# Side-chain substitutions in a minibinder against the toxin RelE

A phenylalanine on a strand near the N-terminus marks the binding site on the addiction module toxin RelE from Sphingobacteriaceae. Beside it, the target's helices present a patch of methionines and small nonpolar side chains, flanked by polar and charged ones. The starting design is a helical minibinder of 72 residues. All structures and binding effects described here are computed, not measured.

Target sequence: MKKKITIIPFEEHNACNLFSIRIDDDECEMMKFANKLIKDEKRDDLQKIAHQFAKIGEFGAEERFFRPAGKFKDNVWELPRHYIVKSNYRLYCLRYGTSVVILGNGGLKETRTYQEEPELHKFVILLQTIDEKIKQLIIKGKLSIANKQITGKLEFFI

Starting binder: MTEEEREQLRKAIEEAREALRRGDPEAIFSEDIFEGFLIYMRHPARSDPLLREFYRLRYKNIKRLERRRRRR

Predicted complex (target, then binder):
């Protein structure tokens, strides 16, 4: 069954704009992640992660804020870096250069890799699928990523 | 947004303004501003003027906090 993906503006900043993802008519993926942390009484960690969004926005989505999460030359990354938060909660996202970040979902990472966590693996696979669709739309001239903006066809099926 | 969310957001806005006036950007970690941020996350379309004003004030406080850290 196809899922409707909507790319939604989230935070606009000096060097990088952040976006979120809505699947069908659900809460956006970032809010689903935030609710997990609130439910697990990790509000302090959520605030630290949100502060990272502001840093990324101010300085740009430089690799130092992230760890690689996907395959080679994949746009899927993990945040935050170790020692930013005390818990093992990790959020997955797409990076396009240093000026655009699309925030996905995440969860508790108790293993060395997301592949050993079925829930986290699902979040990464979803982002890889969305990244491939974005690439196709760019090639067809139906979507553009430039000047910190994502313009064109921001609603699509995967 | 609900009217309850609007009222909470007004409280967060007022506190963020006061943080700028008194030069205390760490106030962004206060309970009221954090509750405002949660409301902000629920409404990413930012159609409401209160959401835009809250975002603007929060961002100003964050910039001030980051400038303090760079002085080392």
């Amino acid at each position: 069954m196809k899922k409707k993906i909507t790319i939604i503006p989230f935070e606009e900043h000096n060097a990088c704009n952040l976006f979120s993802i809505r699947i069908d008519d659900d809460e956006c993926e970032m809010m689903k992640f935030a609710n997990k942390l609130i439910k697990d009484e990790k509000r302090d960690d959520l605030q630290k992660i949100a502060h990272q969004f502001a840093k990324i926005g101010e300085f740009g989505a430089e690799e130092r804020f992230f760890r690689p999460a996907g395959k080679f030359k994949d746009n899927v990354w993990e945040l935050p870096r170790h020692y930013i938060v005390k818990s093992n909660y990790r959020l997955y996202c797409l990076r396009y250069g240093t000026s655009v970040v699309i925030l996905g979902n995440g969860g508790l990472k108790e293993t060395r890799t997301y592949q050993e966590e079925p829930e986290l693996h699902k979040f990464v696979i979803l982002l890889q699928t969305i990244d491939e669709k974005i690439k196709q739309l760019i090639i067809k001239g139906k979507l553009s990523i430039a000047n910190k903006q994502i313009t064109g066809k921001l609603e699509f099926f995967i | 947004m609900t009217e309850e969310e609007r009222e909470q957001l007004r409280k967060a806005i007022e506190e963020a303004r006061e943080a700028l006036r008194r030069g205390d950007p760490e106030a962004i970690f206060s309970e009221d501003i954090f509750e405002g941020f949660l409301i902000y996350m629920r409404h990413p379309a930012r159609s409401d003027p209160l959401l835009r004003e809250f975002y603007r004030l929060r961002y100003k406080n964050i910039k001030r906090l980051e400038r303090r850290r760079r002085r080392r």

In the starting complex, the binder's third helix lays F34, F37, L38 and M41 across the nonpolar patch, while its E31 and E35 pair with target R43. Its fourth helix runs past target H13, H51, A54 and F59. Each variant is made from, and compared with, the best design so far, called the reference. Substitutions always refer to the binder.

## 1. E31Q+Y55F

The E31Q+Y55F variant is predicted to bind less tightly than the reference. Glutamine removes the charge that pairs with target R43. Phenylalanine removes the hydroxyl from binder Y55, which lies against target E11, E12 and H13 and hydrogen-bonds to the E12 backbone. The variant cannot be placed reliably on the target, and either loss could be responsible.

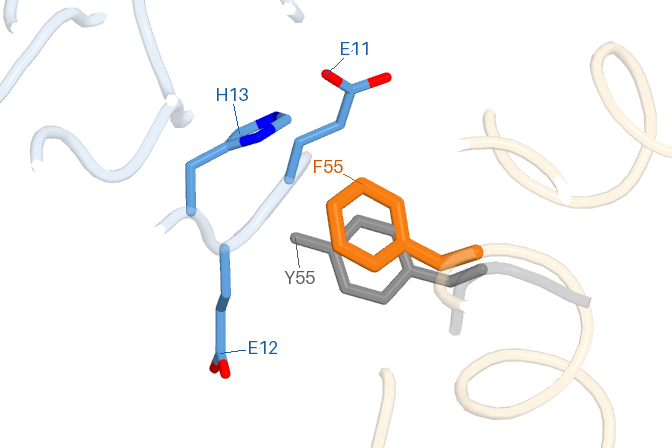
Y55F near target E11, E12 and H13, with the old side chain gray, the new one orange and target residues blue. Here and below, any dashes link polar atoms that lie close in one sampled model; some don't hold up in repeat predictions, and the text doesn't count them.

## 2. F29Y+Y40E

The predicted affinity conferred by F29Y+Y40E trails that of the reference by a wide margin. In the reference, binder F29 rests on target Q47, and binder Y40 hydrogen-bonds to the backbone of target F10. No dependable binding geometry emerges for the variant. Glutamate at 40 trades a ring for a negative charge near target E11, a plausible but unisolated cause.

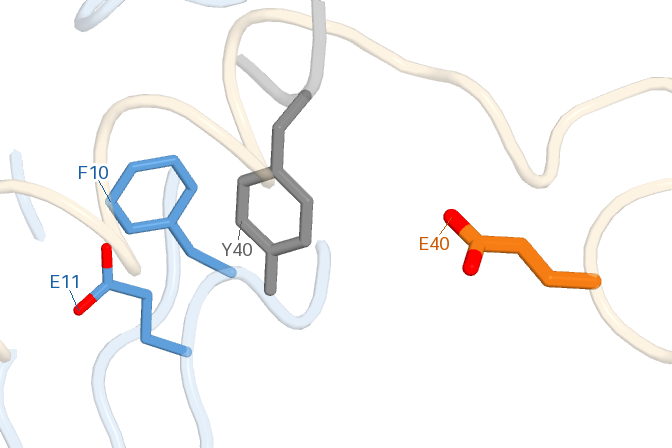
Y40E near target F10 and E11, with the variant laid onto the earlier design's pose.

## 3. R46S+Y55K

Given R46S+Y55K, binding is expected to improve. Serine gives up the arginine's packing and backbone hydrogen bond with target F10, and lysine only grazes F10, abandoning the tyrosine's contacts with target E11 to H13. Elsewhere, binder Y40 now meets target E11 and binder K63 meets target E58. Less bulk beside the strand may let the binder settle differently. Both substitutions are carried forward.

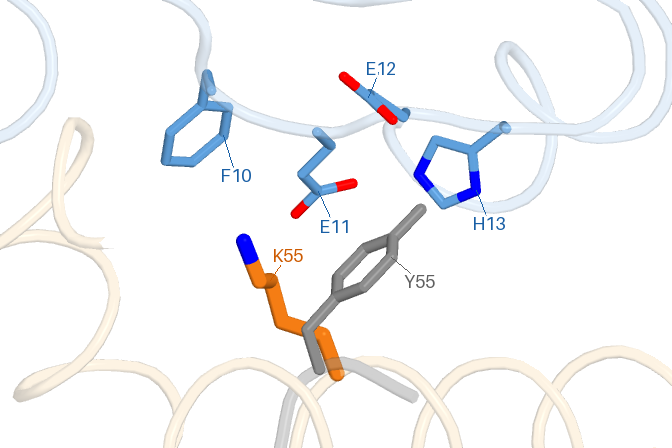
Y55K beside target F10, E11, E12 and H13.

## 4. E31D+R58W

The E31D+R58W variant binds more weakly than the reference in the prediction. Aspartate preserves the salt bridge to target R43. Tryptophan forfeits binder R58's salt bridge to target E11 and makes only glancing contact with target A50. That lost pairing is the likelier cause, although the two changes are not separated.

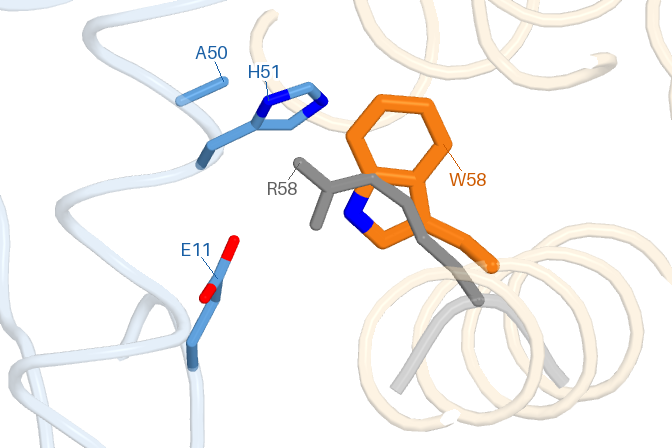
R58W with target E11, A50 and H51.

## 5. F29Y

The computed affinity with F29Y roughly equals that of the reference. Where phenylalanine only skims target Q47 and H51, tyrosine hydrogen-bonds to H51 and, through a backbone interaction, to Q47. Binder R70 meanwhile loses contact with target F59, which may offset the new bonds. The reference is unchanged.

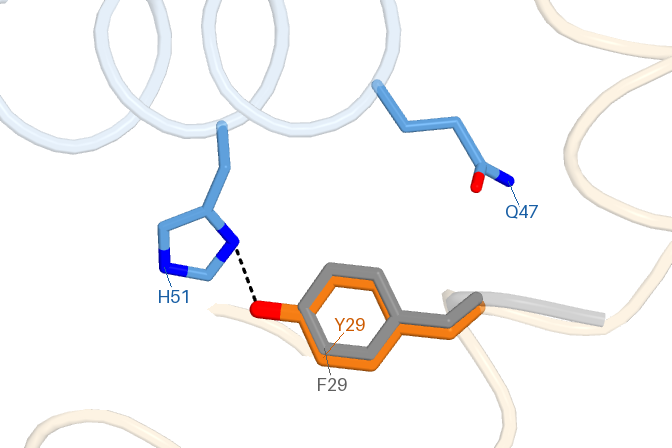
F29Y beside target Q47 and H51.

## 6. I28V+F37N

With I28V+F37N, the model expects diminished binding. Binder I28 lies at the fringe, just reaching target H51, whereas binder F37 covers target F10 and A50. The variant's position on the target is uncertain. A polar amide is probably a poor match for that nonpolar surface, though the valine may also contribute.

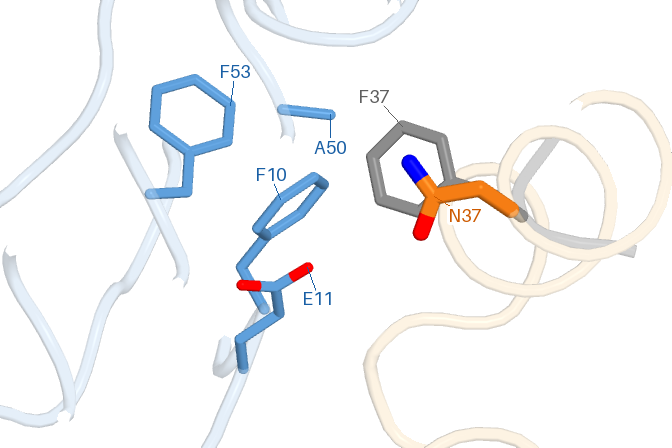
F37N among target F10, E11, A50 and F53.

## 7. K63R

The K63R variant is predicted to bind about as tightly as the reference. Arginine keeps the lysine's contact with target E58 and adds a salt bridge to it. Charge pairs at an exposed rim compete with water, which may explain why this one brings no clear gain. Lysine is retained.

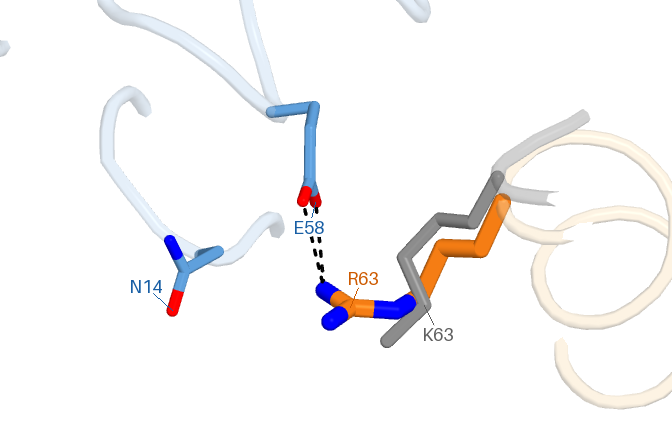
K63R near target N14 and E58.

## 8. F37L

The modelled affinity conferred by F37L exceeds that of the reference. Leucine stays against target A50 but no longer lies on target F10. Binder P44 gains contact with target C28, while binder M41 leaves target A34 and binder K63 leaves target E58. A smaller nonpolar side chain seems to let the helix and following loop seat better. F37L joins the reference.

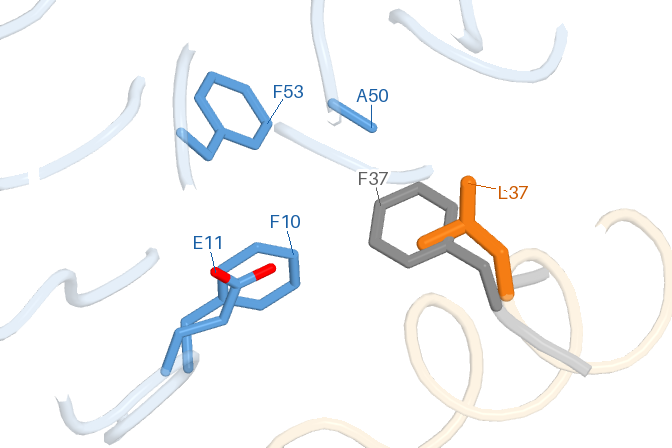
F37L among target F10, E11, A50 and F53.

## 9. A45R

Given A45R, weaker binding is expected. The alanine, in the binder's loop, sits lightly against target I8 and P9. Arginine brings its positive charge close to target R22, and the neighboring binder P44 loses target C28. Repulsion probably displaces the loop.

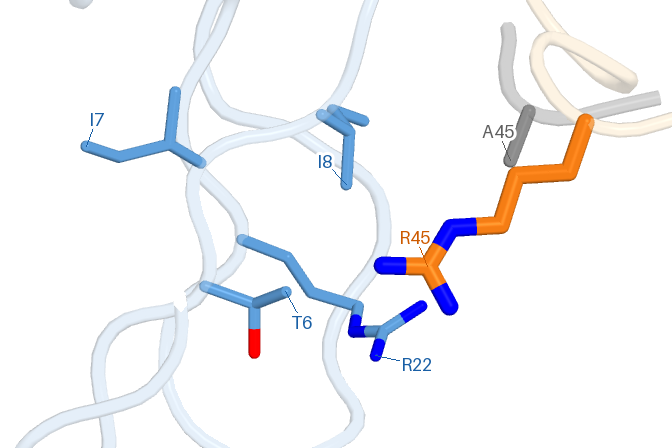
A45R near target T6, I7, I8 and R22.

## 10. E31R

The E31R variant is predicted to bind far less tightly than the reference. The salt bridge with target R43 gives way to two positive charges in close proximity, and binder P44 again parts from target C28. This single substitution is direct evidence that the predictions are sensitive to charge at binder position 31.

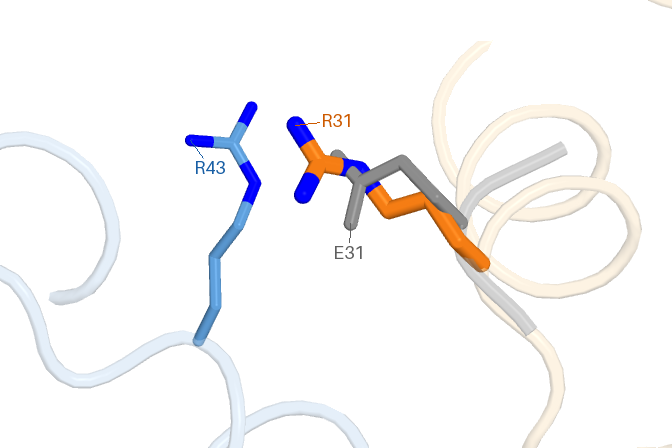
E31R facing target R43.

## 11. L37F+A45L

The affinity computed for L37F+A45L falls short of the reference. Phenylalanine regains contact with target F10 and leucine at 45 settles against target I8, yet binder P44 loses target C28. The result agrees with the preference for leucine at 37 seen in variant 8, so the effect of A45L itself remains unresolved.

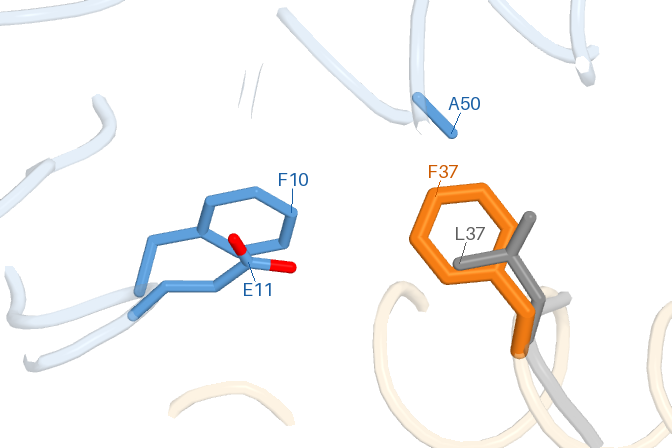
L37F with target F10, E11 and A50.

## 12. P44S+I62M

With P44S+I62M, predicted binding is diminished. Serine touches target F10 in place of the proline's partners, I8 and C28. Methionine keeps target H51 but misses A54. Binder I28, F29 and F34 gain contacts, while binder Y59 and R70 lose target H13 and F59. The binder appears to shift, perhaps because its loop is less rigid or its fourth helix fits less snugly.

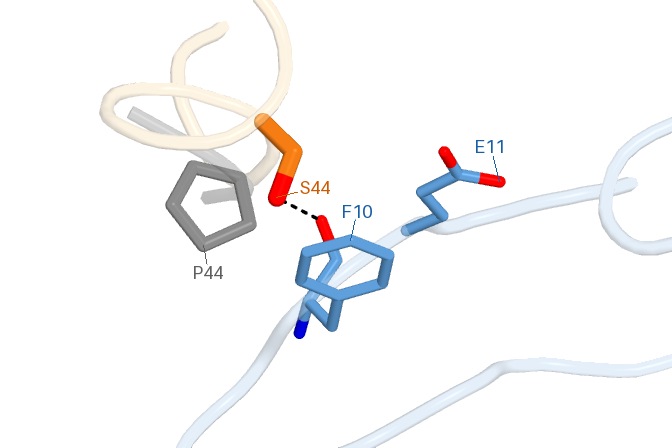
P44S near target F10 and E11, with the old binder laid onto the new pose.

## 13. S30E+R70P

The S30E+R70P variant is modelled as a weaker binder than the reference. Glutamate, like serine, makes only marginal contact with target Q47. Proline removes binder R70's contact with target F59 and, lacking a backbone NH, may also fray the end of the helix. The visible loss is at position 70, though neither change is tested alone.

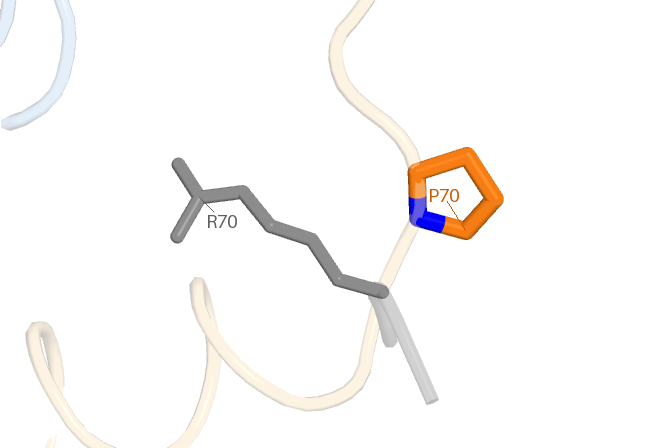
R70P, with the old binder laid onto the new pose and no target residue close enough to be drawn.

## 14. F29Y+R58Q

The predicted affinity of F29Y+R58Q lies far below that of the reference. Tyrosine rests on target Q47 without the hydrogen bonds seen in variant 5. Glutamine makes no lasting contact where binder R58 brushes target E11, A50 and H51, and binder P44 moves from target C28 to F10. Since F29Y was neutral earlier, suspicion falls on R58Q, but such light contacts do not explain so large a drop.

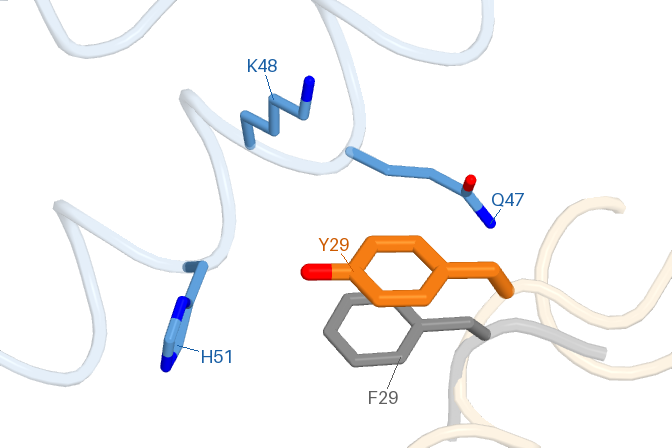
F29Y near target Q47, K48 and H51.

## 15. M41T+I62F

Given M41T+I62F, the model expects greatly diminished binding. In the reference, binder M41 reaches target F10 and M30, and binder I62 fits against target H51 and A54. The variant yields no trustworthy complex. Threonine is probably too short and polar for the first site, and phenylalanine may be too bulky for the second.

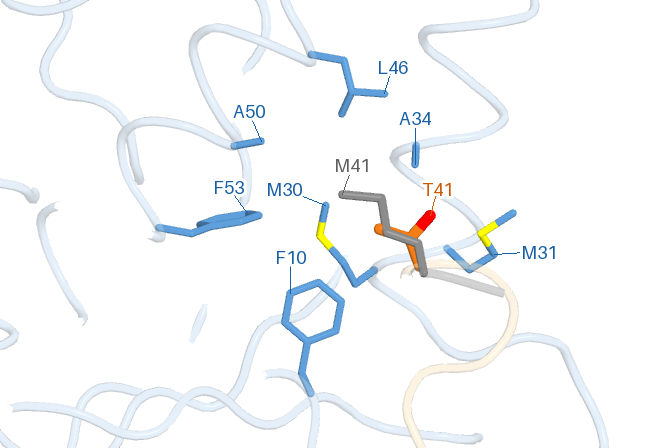
M41T among target F10, M30, M31, A34, L46, A50 and F53.

## 16. E31M+R42L

The E31M+R42L variant is predicted to bind much more weakly than the reference. Methionine cannot form the salt bridge with target R43, and leucine shortens the binder side chain that lies along target M31. How the variant sits on the target is unresolved. The outcome fits a need for an acid at binder position 31, without excluding a role for R42.

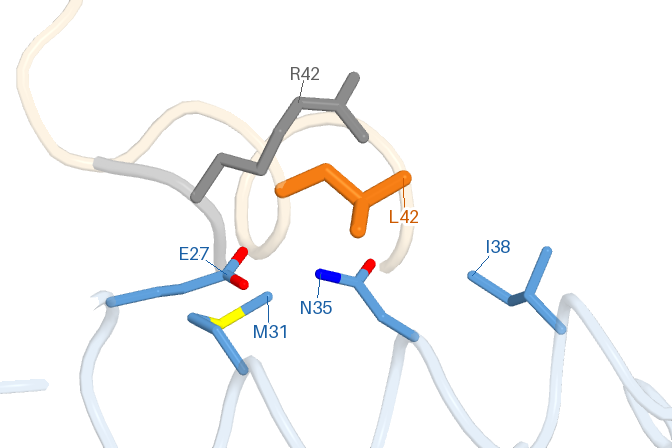
R42L near target E27, M31, N35 and I38.

## 17. F29Y+E31D

The computed affinity conferred by F29Y+E31D surpasses that of the reference. Tyrosine now both lies against target Q47 and makes the backbone hydrogen bond with it, and also bonds to target H51. Aspartate maintains the salt bridge to target R43. The shorter acid may help seat the tyrosine, but neither change is tested alone on this reference. Both are carried forward.

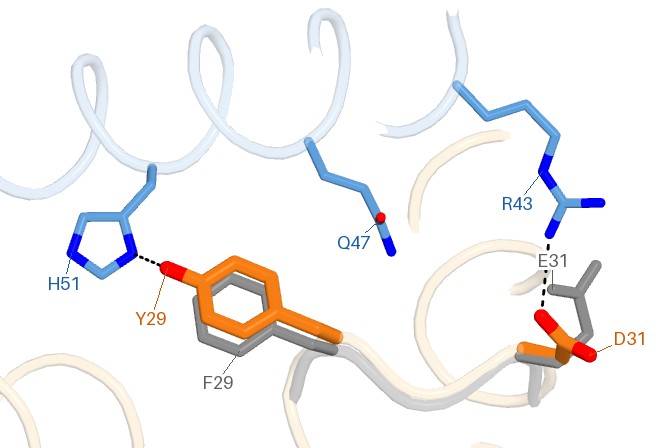
F29Y and E31D with target R43, Q47 and H51.

## 18. S30N+E66R

With S30N+E66R, binding is expected to be sharply reduced. Asparagine loses the serine's faint contact with target Q47. Arginine lies across target K55, E58 and F59 and pairs with E58, but sacrifices the glutamate's hydrogen bond to target H51 and salt bridge to target K55. Binder E35 also pairs with target R43. The new pairings apparently do not compensate, and charge reversal beside target K55 is the probable cause.

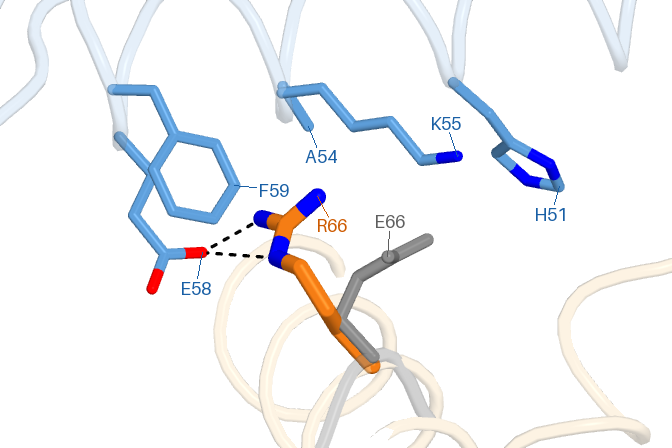
E66R among target H51, A54, K55, E58 and F59.

## 19. M41L

The M41L variant is predicted to bind less tightly than the reference. Leucine keeps contact with target F10 but not target M30, and binder P44 loses target C28. Nonpolar character alone seems insufficient here, as methionine's longer, unbranched chain spans both target residues.

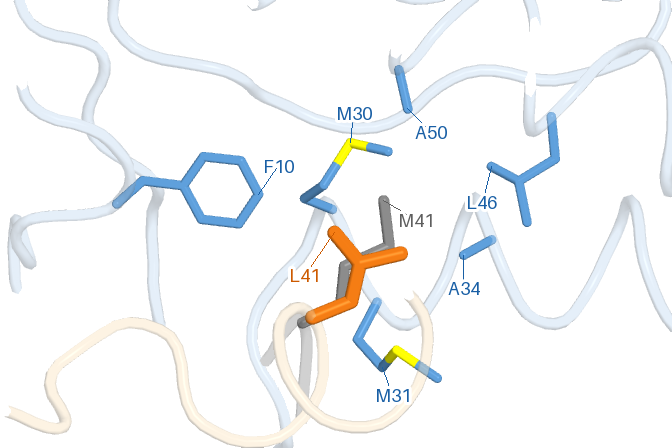
M41L among target F10, M30, M31, A34, L46 and A50.

## Final design and site requirements

The best design is variant 17, which differs from the start by F29Y+E31D+F37L+R46S+Y55K. Its predicted binding is far better than that of the starting design, and its interface is modelled with confidence.

Final binder: MTEEEREQLRKAIEEAREALRRGDPEAIYSDDIFEGLLIYMRHPASSDPLLREFKRLRYKNIKRLERRRRRR

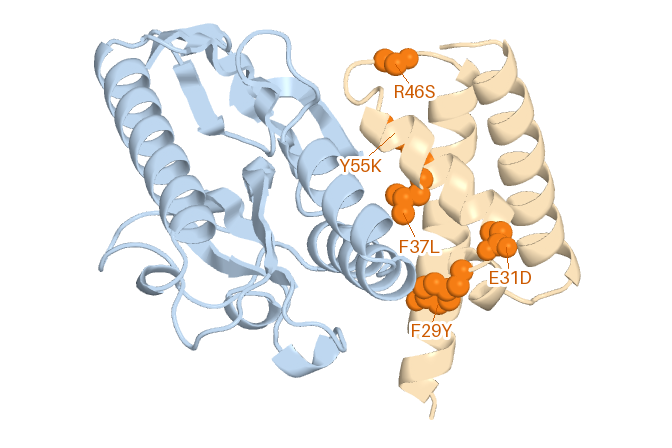
The final complex, with the target pale blue, the binder pale orange and side chains that differ from the start as orange spheres.

The predictions favor a nonpolar center with carefully matched side chains: leucine rather than phenylalanine at binder position 37, over target A50, and methionine rather than leucine at 41, spanning target F10 and M30. Binder F34 and L38 complete this center but are never varied. Binder P44 against target I8 and C28, and binder I62 against target H51 and A54, are worth retaining, although both are changed only in combination. The P44 contact with C28 disappears in several variants predicted to be weaker.

Around the center, the predictions favor an acid at binder position 31 facing target R43, and glutamate at 66 facing target H51 and K55. Tyrosine at 29, bonding to target Q47 and H51, is favored together with aspartate at 31. Along the target's F10 strand, binder Y40 is retained, and serine at 46 with lysine at 55 is preferred to the bulkier starting pair. Both variants that replace binder R58 fare worse.

The predictions argue against positive charges beside target R43 or R22, and probably beside target K55, and against polar side chains in the center. Added contacts are an unreliable guide, since an extra salt bridge at the rim leaves predicted affinity unchanged and the larger residue at 37 touches more of the target while faring worse.